The target is an RNA polymerase sigma factor from Gammaproteobacteria, possibly just one domain of it. Sigma factors direct bacterial RNA polymerase to promoters.

Target sequence: MTTKIGFQQELPEEVVEQAKRGDMKAFEQIYRTYANACYSVALRICDQTTMAQDVMQESFVKVMRRIESFRGDGRFASWLKQIVIHETINRIRSNNRIHLVGEDELLKSESKDLFNQSWLDVCRDLDSFLSRLSTTARAVLLLHEVEGYSHREIANLFGKSESFSKITLFRAYAALKQLAEKQQERQNALK

The starting design is a 92-residue minibinder: SDEEAERTRKLIQSLDLLTLMARNKTKRIRAASPEELAEELAEKEALVEVVLPFAKVFAPQVVEAGDEDAEEAFAKYLSAIRIAEKAGDDNN

The site is a largely helical surface of the target, where hydrophobic residues such as Leu126, Val146, Phe170 and Tyr173 lie among charged ones such as Glu145, Lys166 and Lys177. The binder meets it with helix 1, which runs from the target's Arg124 to Gly148, and helix 2, which passes Lys166, Tyr173 and Cys123. All structures and binding outcomes here come from computation, with nothing measured. Each mutant carries one change to the binder and is compared with the parent, the best design up to that point.

Leu17 to Arg, in helix 1, is predicted to be strongly affinity-reducing. In the parent, Leu17 rests against the target's Leu126 and Val146, and the mutant gives no reliable model of the complex. The likely reason is that a charged group is costly to bury between greasy side chains that offer it no partner.

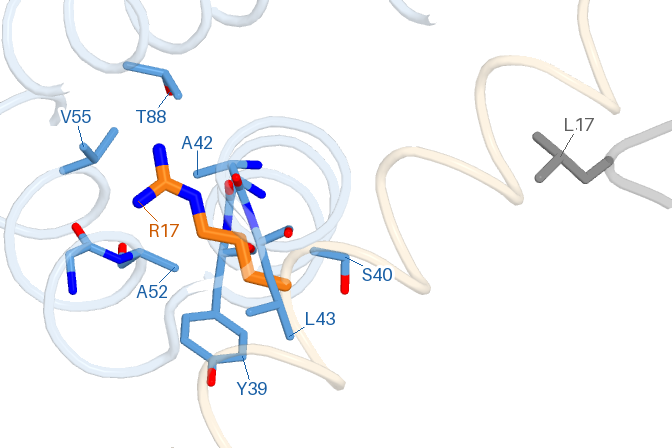
Leu17 to Arg laid onto the parent's pose, with the old side chain gray, the new one orange and target residues, including Tyr39, Leu43 and Val55, blue. Here and below, any dashes link polar atoms that lie close in one sampled model; the text counts only contacts that most of the models share.

The Phe54 to Trp mutant is predicted to bind the target far worse. Phe54, in helix 2, sits against the target's Cys123, Leu126 and Phe129, whereas with tryptophan the binder has no dependable placement. Both rings are aromatic, so the trouble may be fit, the indole being larger and differently shaped.

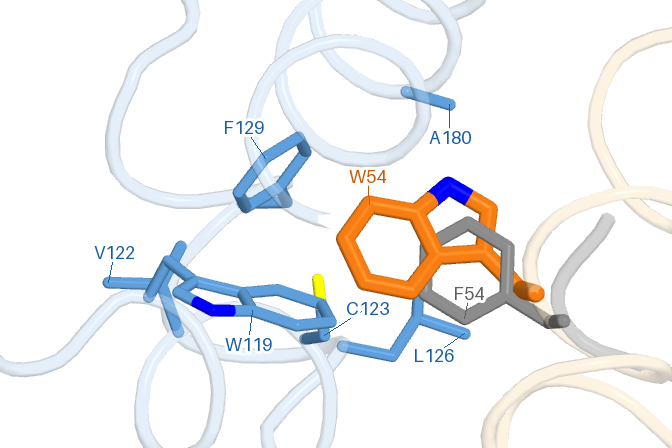
Phe54 to Trp, with the target's Trp119, Cys123, Leu126 and Phe129.

Relative to the parent, Val57 to Leu gives an about equivalent binder in the prediction. This helix 2 residue touches the target's Cys123 both before and after. The position seems to have room for a slightly longer aliphatic side chain without rewarding it, and the parent keeps valine.

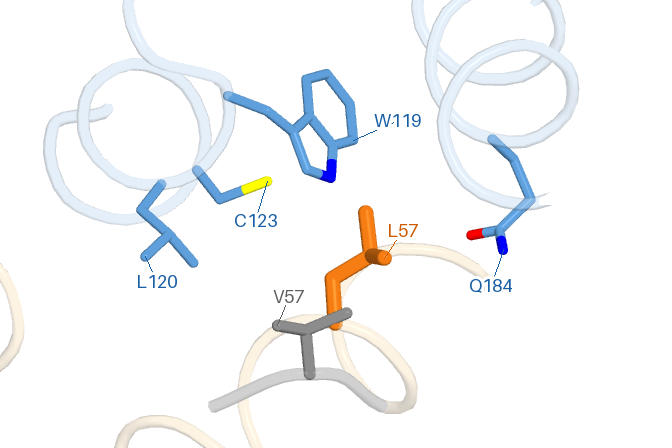
Val57 to Leu, with the target's Trp119, Leu120, Cys123 and Gln184.

With Phe54 to Val installed, the binder is expected to be far inferior. No trustworthy complex emerges, and valine is probably too short to span Cys123, Leu126 and Phe129 on the target as the phenyl ring does. Since a larger and a smaller side chain both fare badly, this patch appears to select for size and shape as well as hydrophobicity.

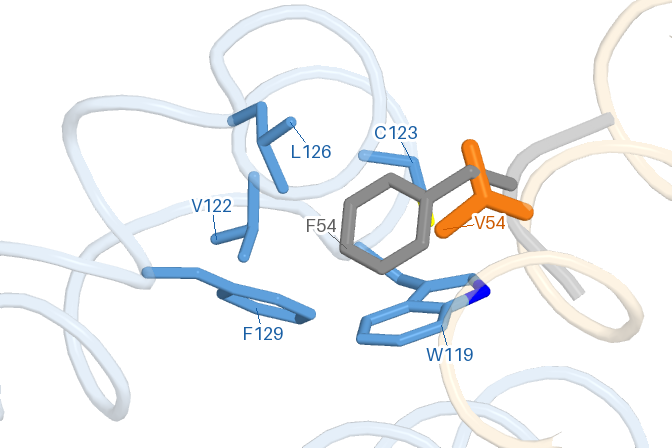
Phe54 to Val, with the target's Val122, Cys123, Leu126 and Phe129.

The prediction for Glu43 to Pro is a large loss of affinity. Glu43, in helix 2, hydrogen-bonds to the target's His144 and His151 and lies against Leu169 and Phe170, although it is also near the like charge of Glu145. The mutant cannot be placed with any certainty. Proline removes the carboxylate and also lacks the backbone NH that a helix uses, so lost bonds, a distorted helix or both could be responsible.

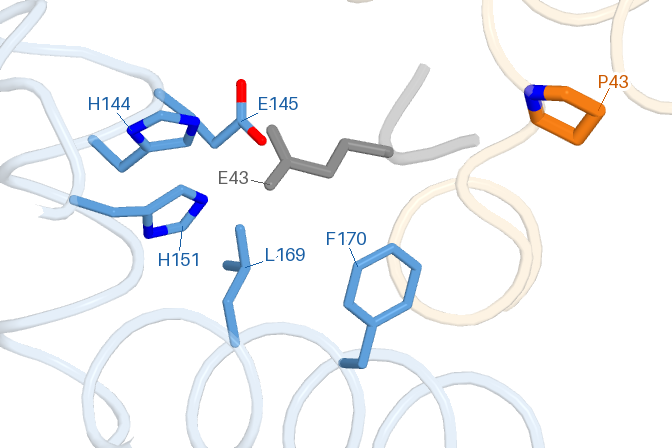
Glu43 to Pro laid onto the parent's pose, with the target's His144, His151, Leu169 and Phe170.

The Phe58 to Leu mutant is predicted to bind the target better. Phe58, in helix 2, leans on the target's Cys123, while leucine only grazes it. A fainter contact does not explain a gain, though a smaller side chain may let the helix settle more comfortably. The mutation is carried forward in the new parent.

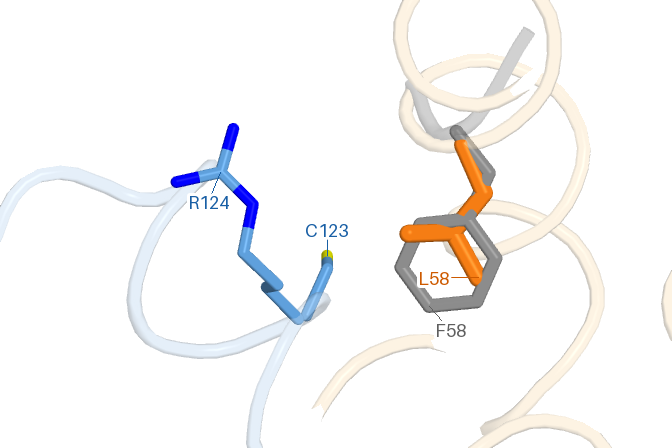
Phe58 to Leu, with the target's Cys123 and Arg124.

Against this parent, Leu17 to Asp makes a far poorer binder in the model. The hydrophobic contact with the target's Leu126 and Val146 gives way to a complex too uncertain to read. Charges of both signs now fare badly here, which suggests that the position needs a nonpolar side chain.

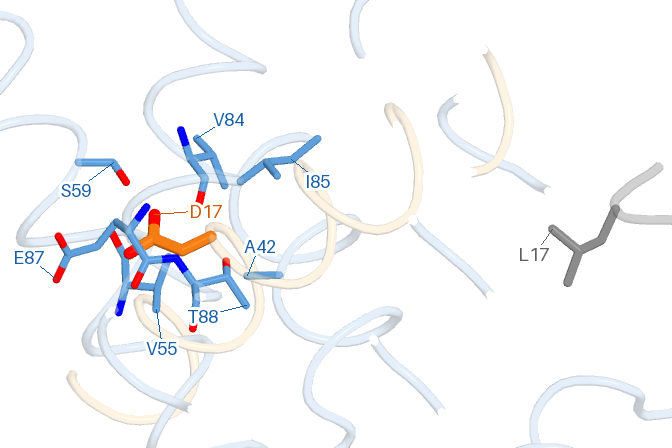
Leu17 to Asp laid onto the parent's pose, with target residues including Val55, Val84, Ile85 and Thr88.

With Met21 to Phe in helix 1, the binder is expected to be much weaker. Methionine contacts the target's Glu145 and Val146, and the ring keeps both while also reaching Leu130 and Leu141. Around it, the binder's Asn24 and Leu47 gain contacts with Glu145, but Leu17 leaves Val146, and Asn24 and Arg28 lose hydrogen bonds to the backbone of Val146 and His144, respectively. The rigid, bulky ring may be forcing its neighbours to shift, so touching more of the target need not mean fitting it better.

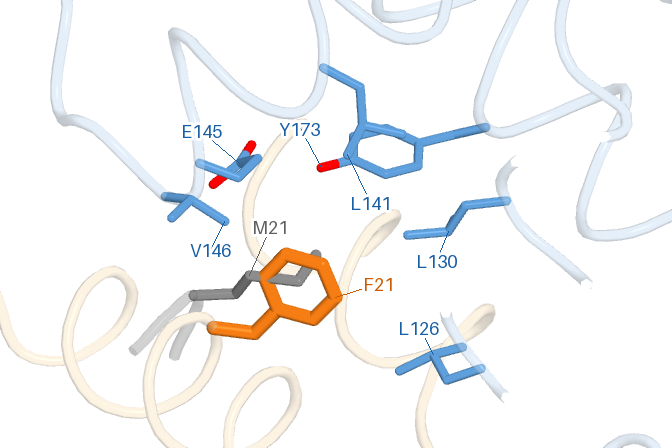
Met21 to Phe, with the target's Leu130, Leu141, Glu145 and Val146.

Leu20 to Ile, also in helix 1, is computed to be strongly affinity-reducing. Either isomer touches the target's Val146, and the binder's Leu47 gains a contact with Glu145. However, Met21 loses Val146, Asn24 loses its bond to that residue's backbone, and Lys25 loses its salt bridge with Glu145. Isoleucine branches closer to the backbone than leucine, which may be enough to nudge this stretch of helix out of alignment.

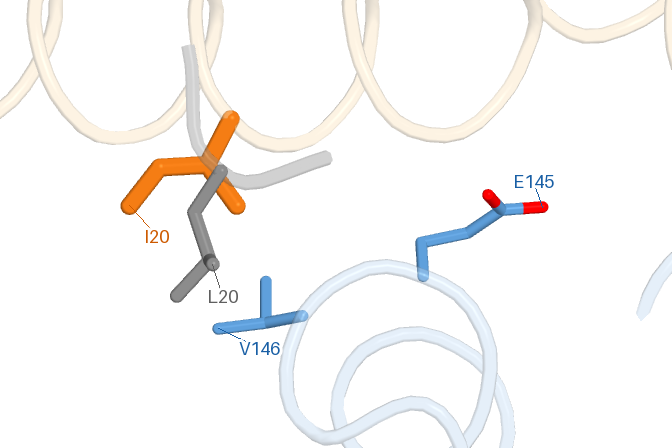
Leu20 to Ile, with the target's Glu145 and Val146.

The Ser14 to Ala mutant is predicted to bind far worse. In the parent, this helix 1 serine hydrogen-bonds to the backbone of the target's Leu126, and the mutant has no convincing bound arrangement. Alanine differs only in lacking the hydroxyl, so that bond probably helps fix the helix in place.

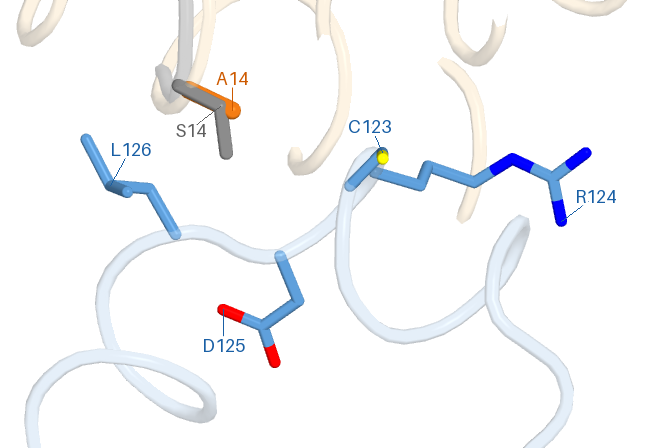
Ser14 to Ala laid onto the parent's pose, with the target's Cys123, Arg124, Asp125 and Leu126.

Compared with the parent, Asn24 to Ala gives a far poorer predicted binder. The Asn24 amide, further along helix 1, hydrogen-bonds to the backbone of the target's Glu145 and Val146. A methyl group cannot do this, and the modelled complex becomes unreliable. As with Ser14, a small polar side chain seems to act as an anchor by pairing with the target's main chain.

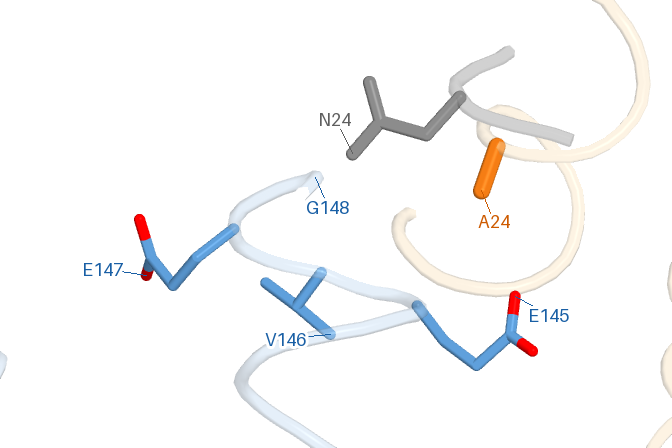
Asn24 to Ala, with the target's Glu145, Val146, Glu147 and Gly148.

With Pro53 to Ala installed, the binder is expected to be superior. Neither residue does much directly, with proline brushing the target's Trp119 and alanine brushing Ala180. The larger change is nearby in helix 2, where Phe54 gains the target's Leu176 and Ala180, and Val57 trades Cys123 for Ala180. Restoring a backbone NH plausibly lets the helix take a more regular shape and lie along this part of the target. The mutation joins Leu58 in the new parent.

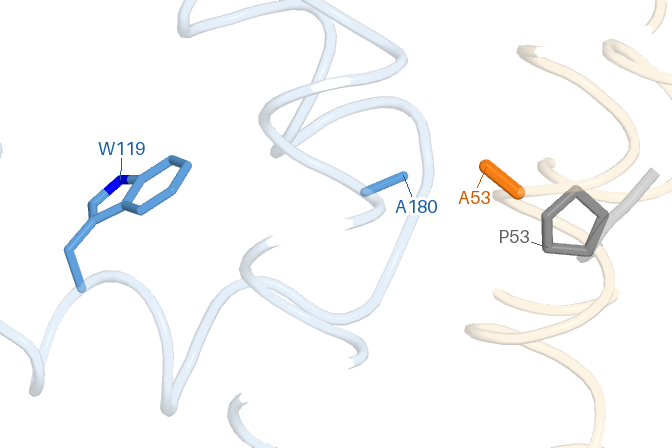
Pro53 to Ala, with the target's Trp119 and Ala180.

Glu39 to Ile, in helix 2, is predicted to be affinity-neutral. Glutamate lies against the target's Lys166 and forms a salt bridge with it. Isoleucine gives up the bridge but still touches Lys166 and adds Phe170, while the binder's Arg28 loses a bond to the backbone of Tyr149. The new hydrophobic contact may roughly offset the lost polar ones, and the parent keeps glutamate.

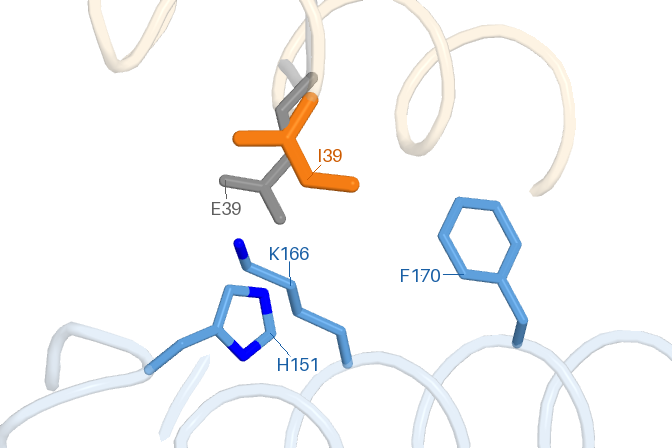
Glu39 to Ile, with the target's His151, Lys166 and Phe170.

The Ala46 to Leu mutant is predicted to bind the target far worse. Ala46, in helix 2, nestles against the rings of the target's Phe170 and Tyr173, and with leucine no credible complex forms in the model. A methyl group probably fills the available space, so that a longer side chain holds the helices apart.

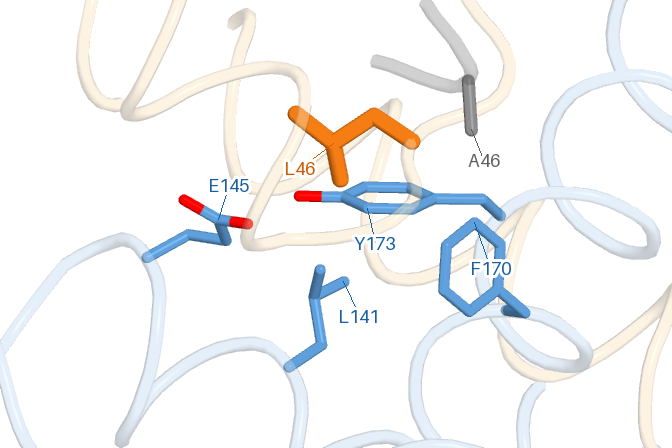
Ala46 to Leu laid onto the parent's pose, with the target's Leu141, Glu145, Phe170 and Tyr173.

Relative to the parent, Lys25 to Tyr makes a poorer binder in the prediction. The helix 1 lysine forms a salt bridge with the target's Glu145, whereas tyrosine finds no lasting contact. The binder's Arg28 takes over the bridge but gives up its bonds to the backbone of Gly148 and Tyr149, and Glu43 slips off Leu169. Lys25 thus seems useful both for pairing with Glu145 and for leaving Arg28 free to reach the target's loop.

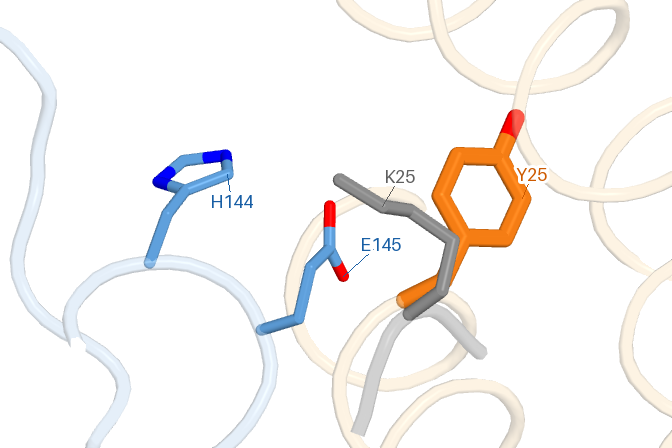
Lys25 to Tyr, with the target's His144 and Glu145.

With Met21 to Leu installed, the binder is expected to be about equivalent, and the parent stands. Both side chains contact the target's Glu145. Elsewhere, Leu17 loses Val146, and Asn24 and Arg28 lose backbone bonds to Val146 and Tyr149. The same Val146 losses accompany Phe21, so they cannot by themselves explain that mutant's large drop. The likelier distinction is that a medium-sized aliphatic side chain fits here and an aromatic ring does not.

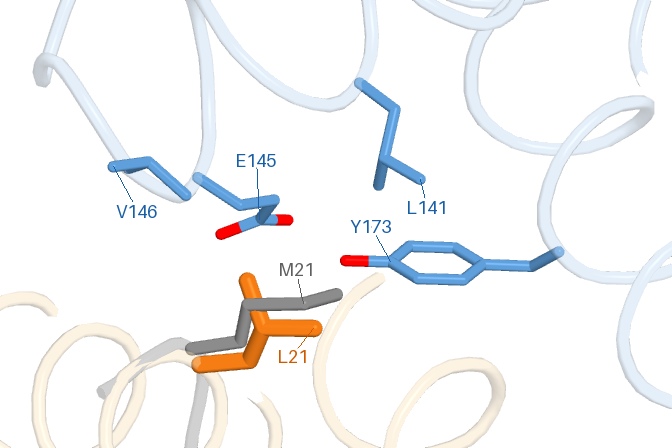
Met21 to Leu, with the target's Leu141, Glu145, Val146 and Tyr173.

The prediction for Ala46 to Ile is a steep fall in affinity. The close approach of alanine to the target's Phe170 and Tyr173 is replaced by a complex with no dependable geometry. Isoleucine and leucine branch differently yet fare alike, which points to bulk as the problem.

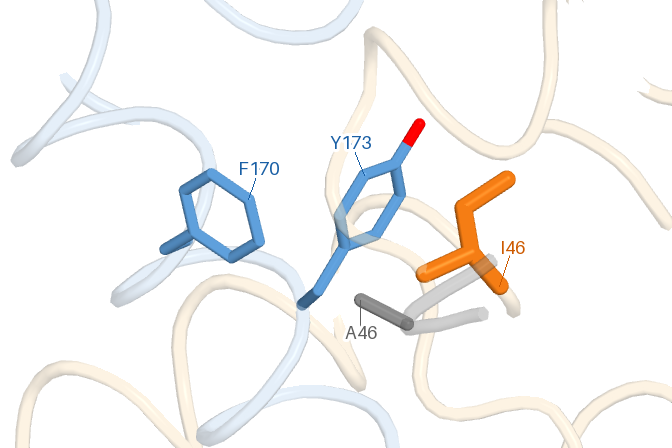
Ala46 to Ile laid onto the parent's pose, with the target's Phe170 and Tyr173.

The Arg28 to Ser mutant is predicted to bind worse. Arginine reaches from helix 1 to the backbone of the target's Gly148 and Tyr149, while serine, probably too short, makes no persistent contact. The binder's Leu20 gains Val146, but Asn24 loses its bond to that residue's backbone and Val50 loses Lys177. The Tyr149 bond also disappears in the neutral Ile39 and Leu21 mutants, so the hold on Gly148 may matter more.

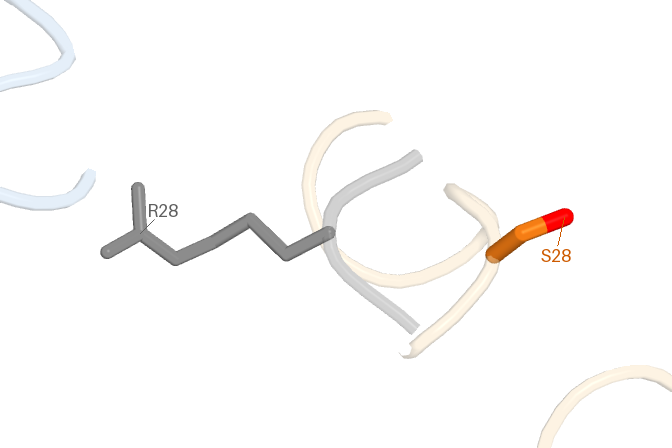
Arg28 to Ser, with the parent laid onto the mutant's pose and no target residue close enough to be drawn.

The best design overall carries Phe58 to Leu and Pro53 to Ala. It is predicted to bind far better than the starting design, and its interface is modelled with confidence.

Final sequence: SDEEAERTRKLIQSLDLLTLMARNKTKRIRAASPEELAEELAEKEALVEVVLAFAKVLAPQVVEAGDEDAEEAFAKYLSAIRIAEKAGDDNN

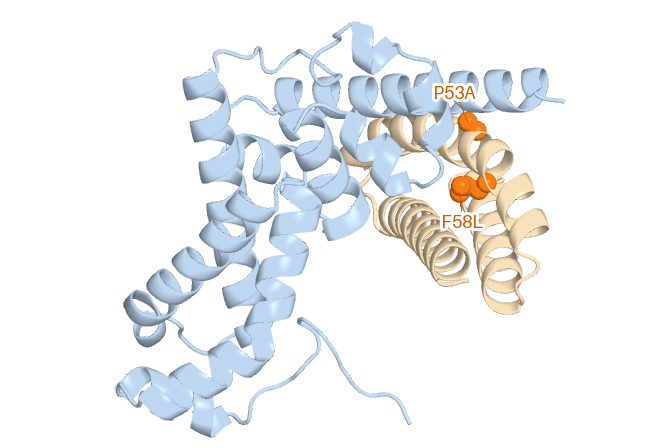
The whole final complex, with the target pale blue, the binder pale orange and the side chains that differ from the start as orange spheres.

On helix 1, the predictions favor leucine at position 17 against the target's Leu126 and Val146, leucine over isoleucine at 20, and methionine or leucine at 21. Around these they favor polar side chains that reach the target's backbone: Ser14 to Leu126, Asn24 to Glu145 and Val146, and Arg28 to the loop at Gly148. Lys25 supplies the counter-charge for the target's Glu145.

On helix 2, they favor a small residue at 46 against the target's Phe170 and Tyr173, and phenylalanine at 54, which in the final model lies among Leu126, Phe129, Leu176 and Ala180. Alanine is preferred to proline at 53, and leucine to phenylalanine at 58. Glu43 is worth keeping beside the target's His144 and His151, though only proline is tested against it. Positions 39 and 57 tolerate the substitutions tried.

The predictions disfavor charge at 17, an aromatic ring at 21, added bulk at 46, a larger or much smaller side chain at 54, proline at 43 or 53, and removal of the polar anchors on helix 1. Overall they favor side chains sized to the space available, held in register by hydrogen bonds to the target's main chain.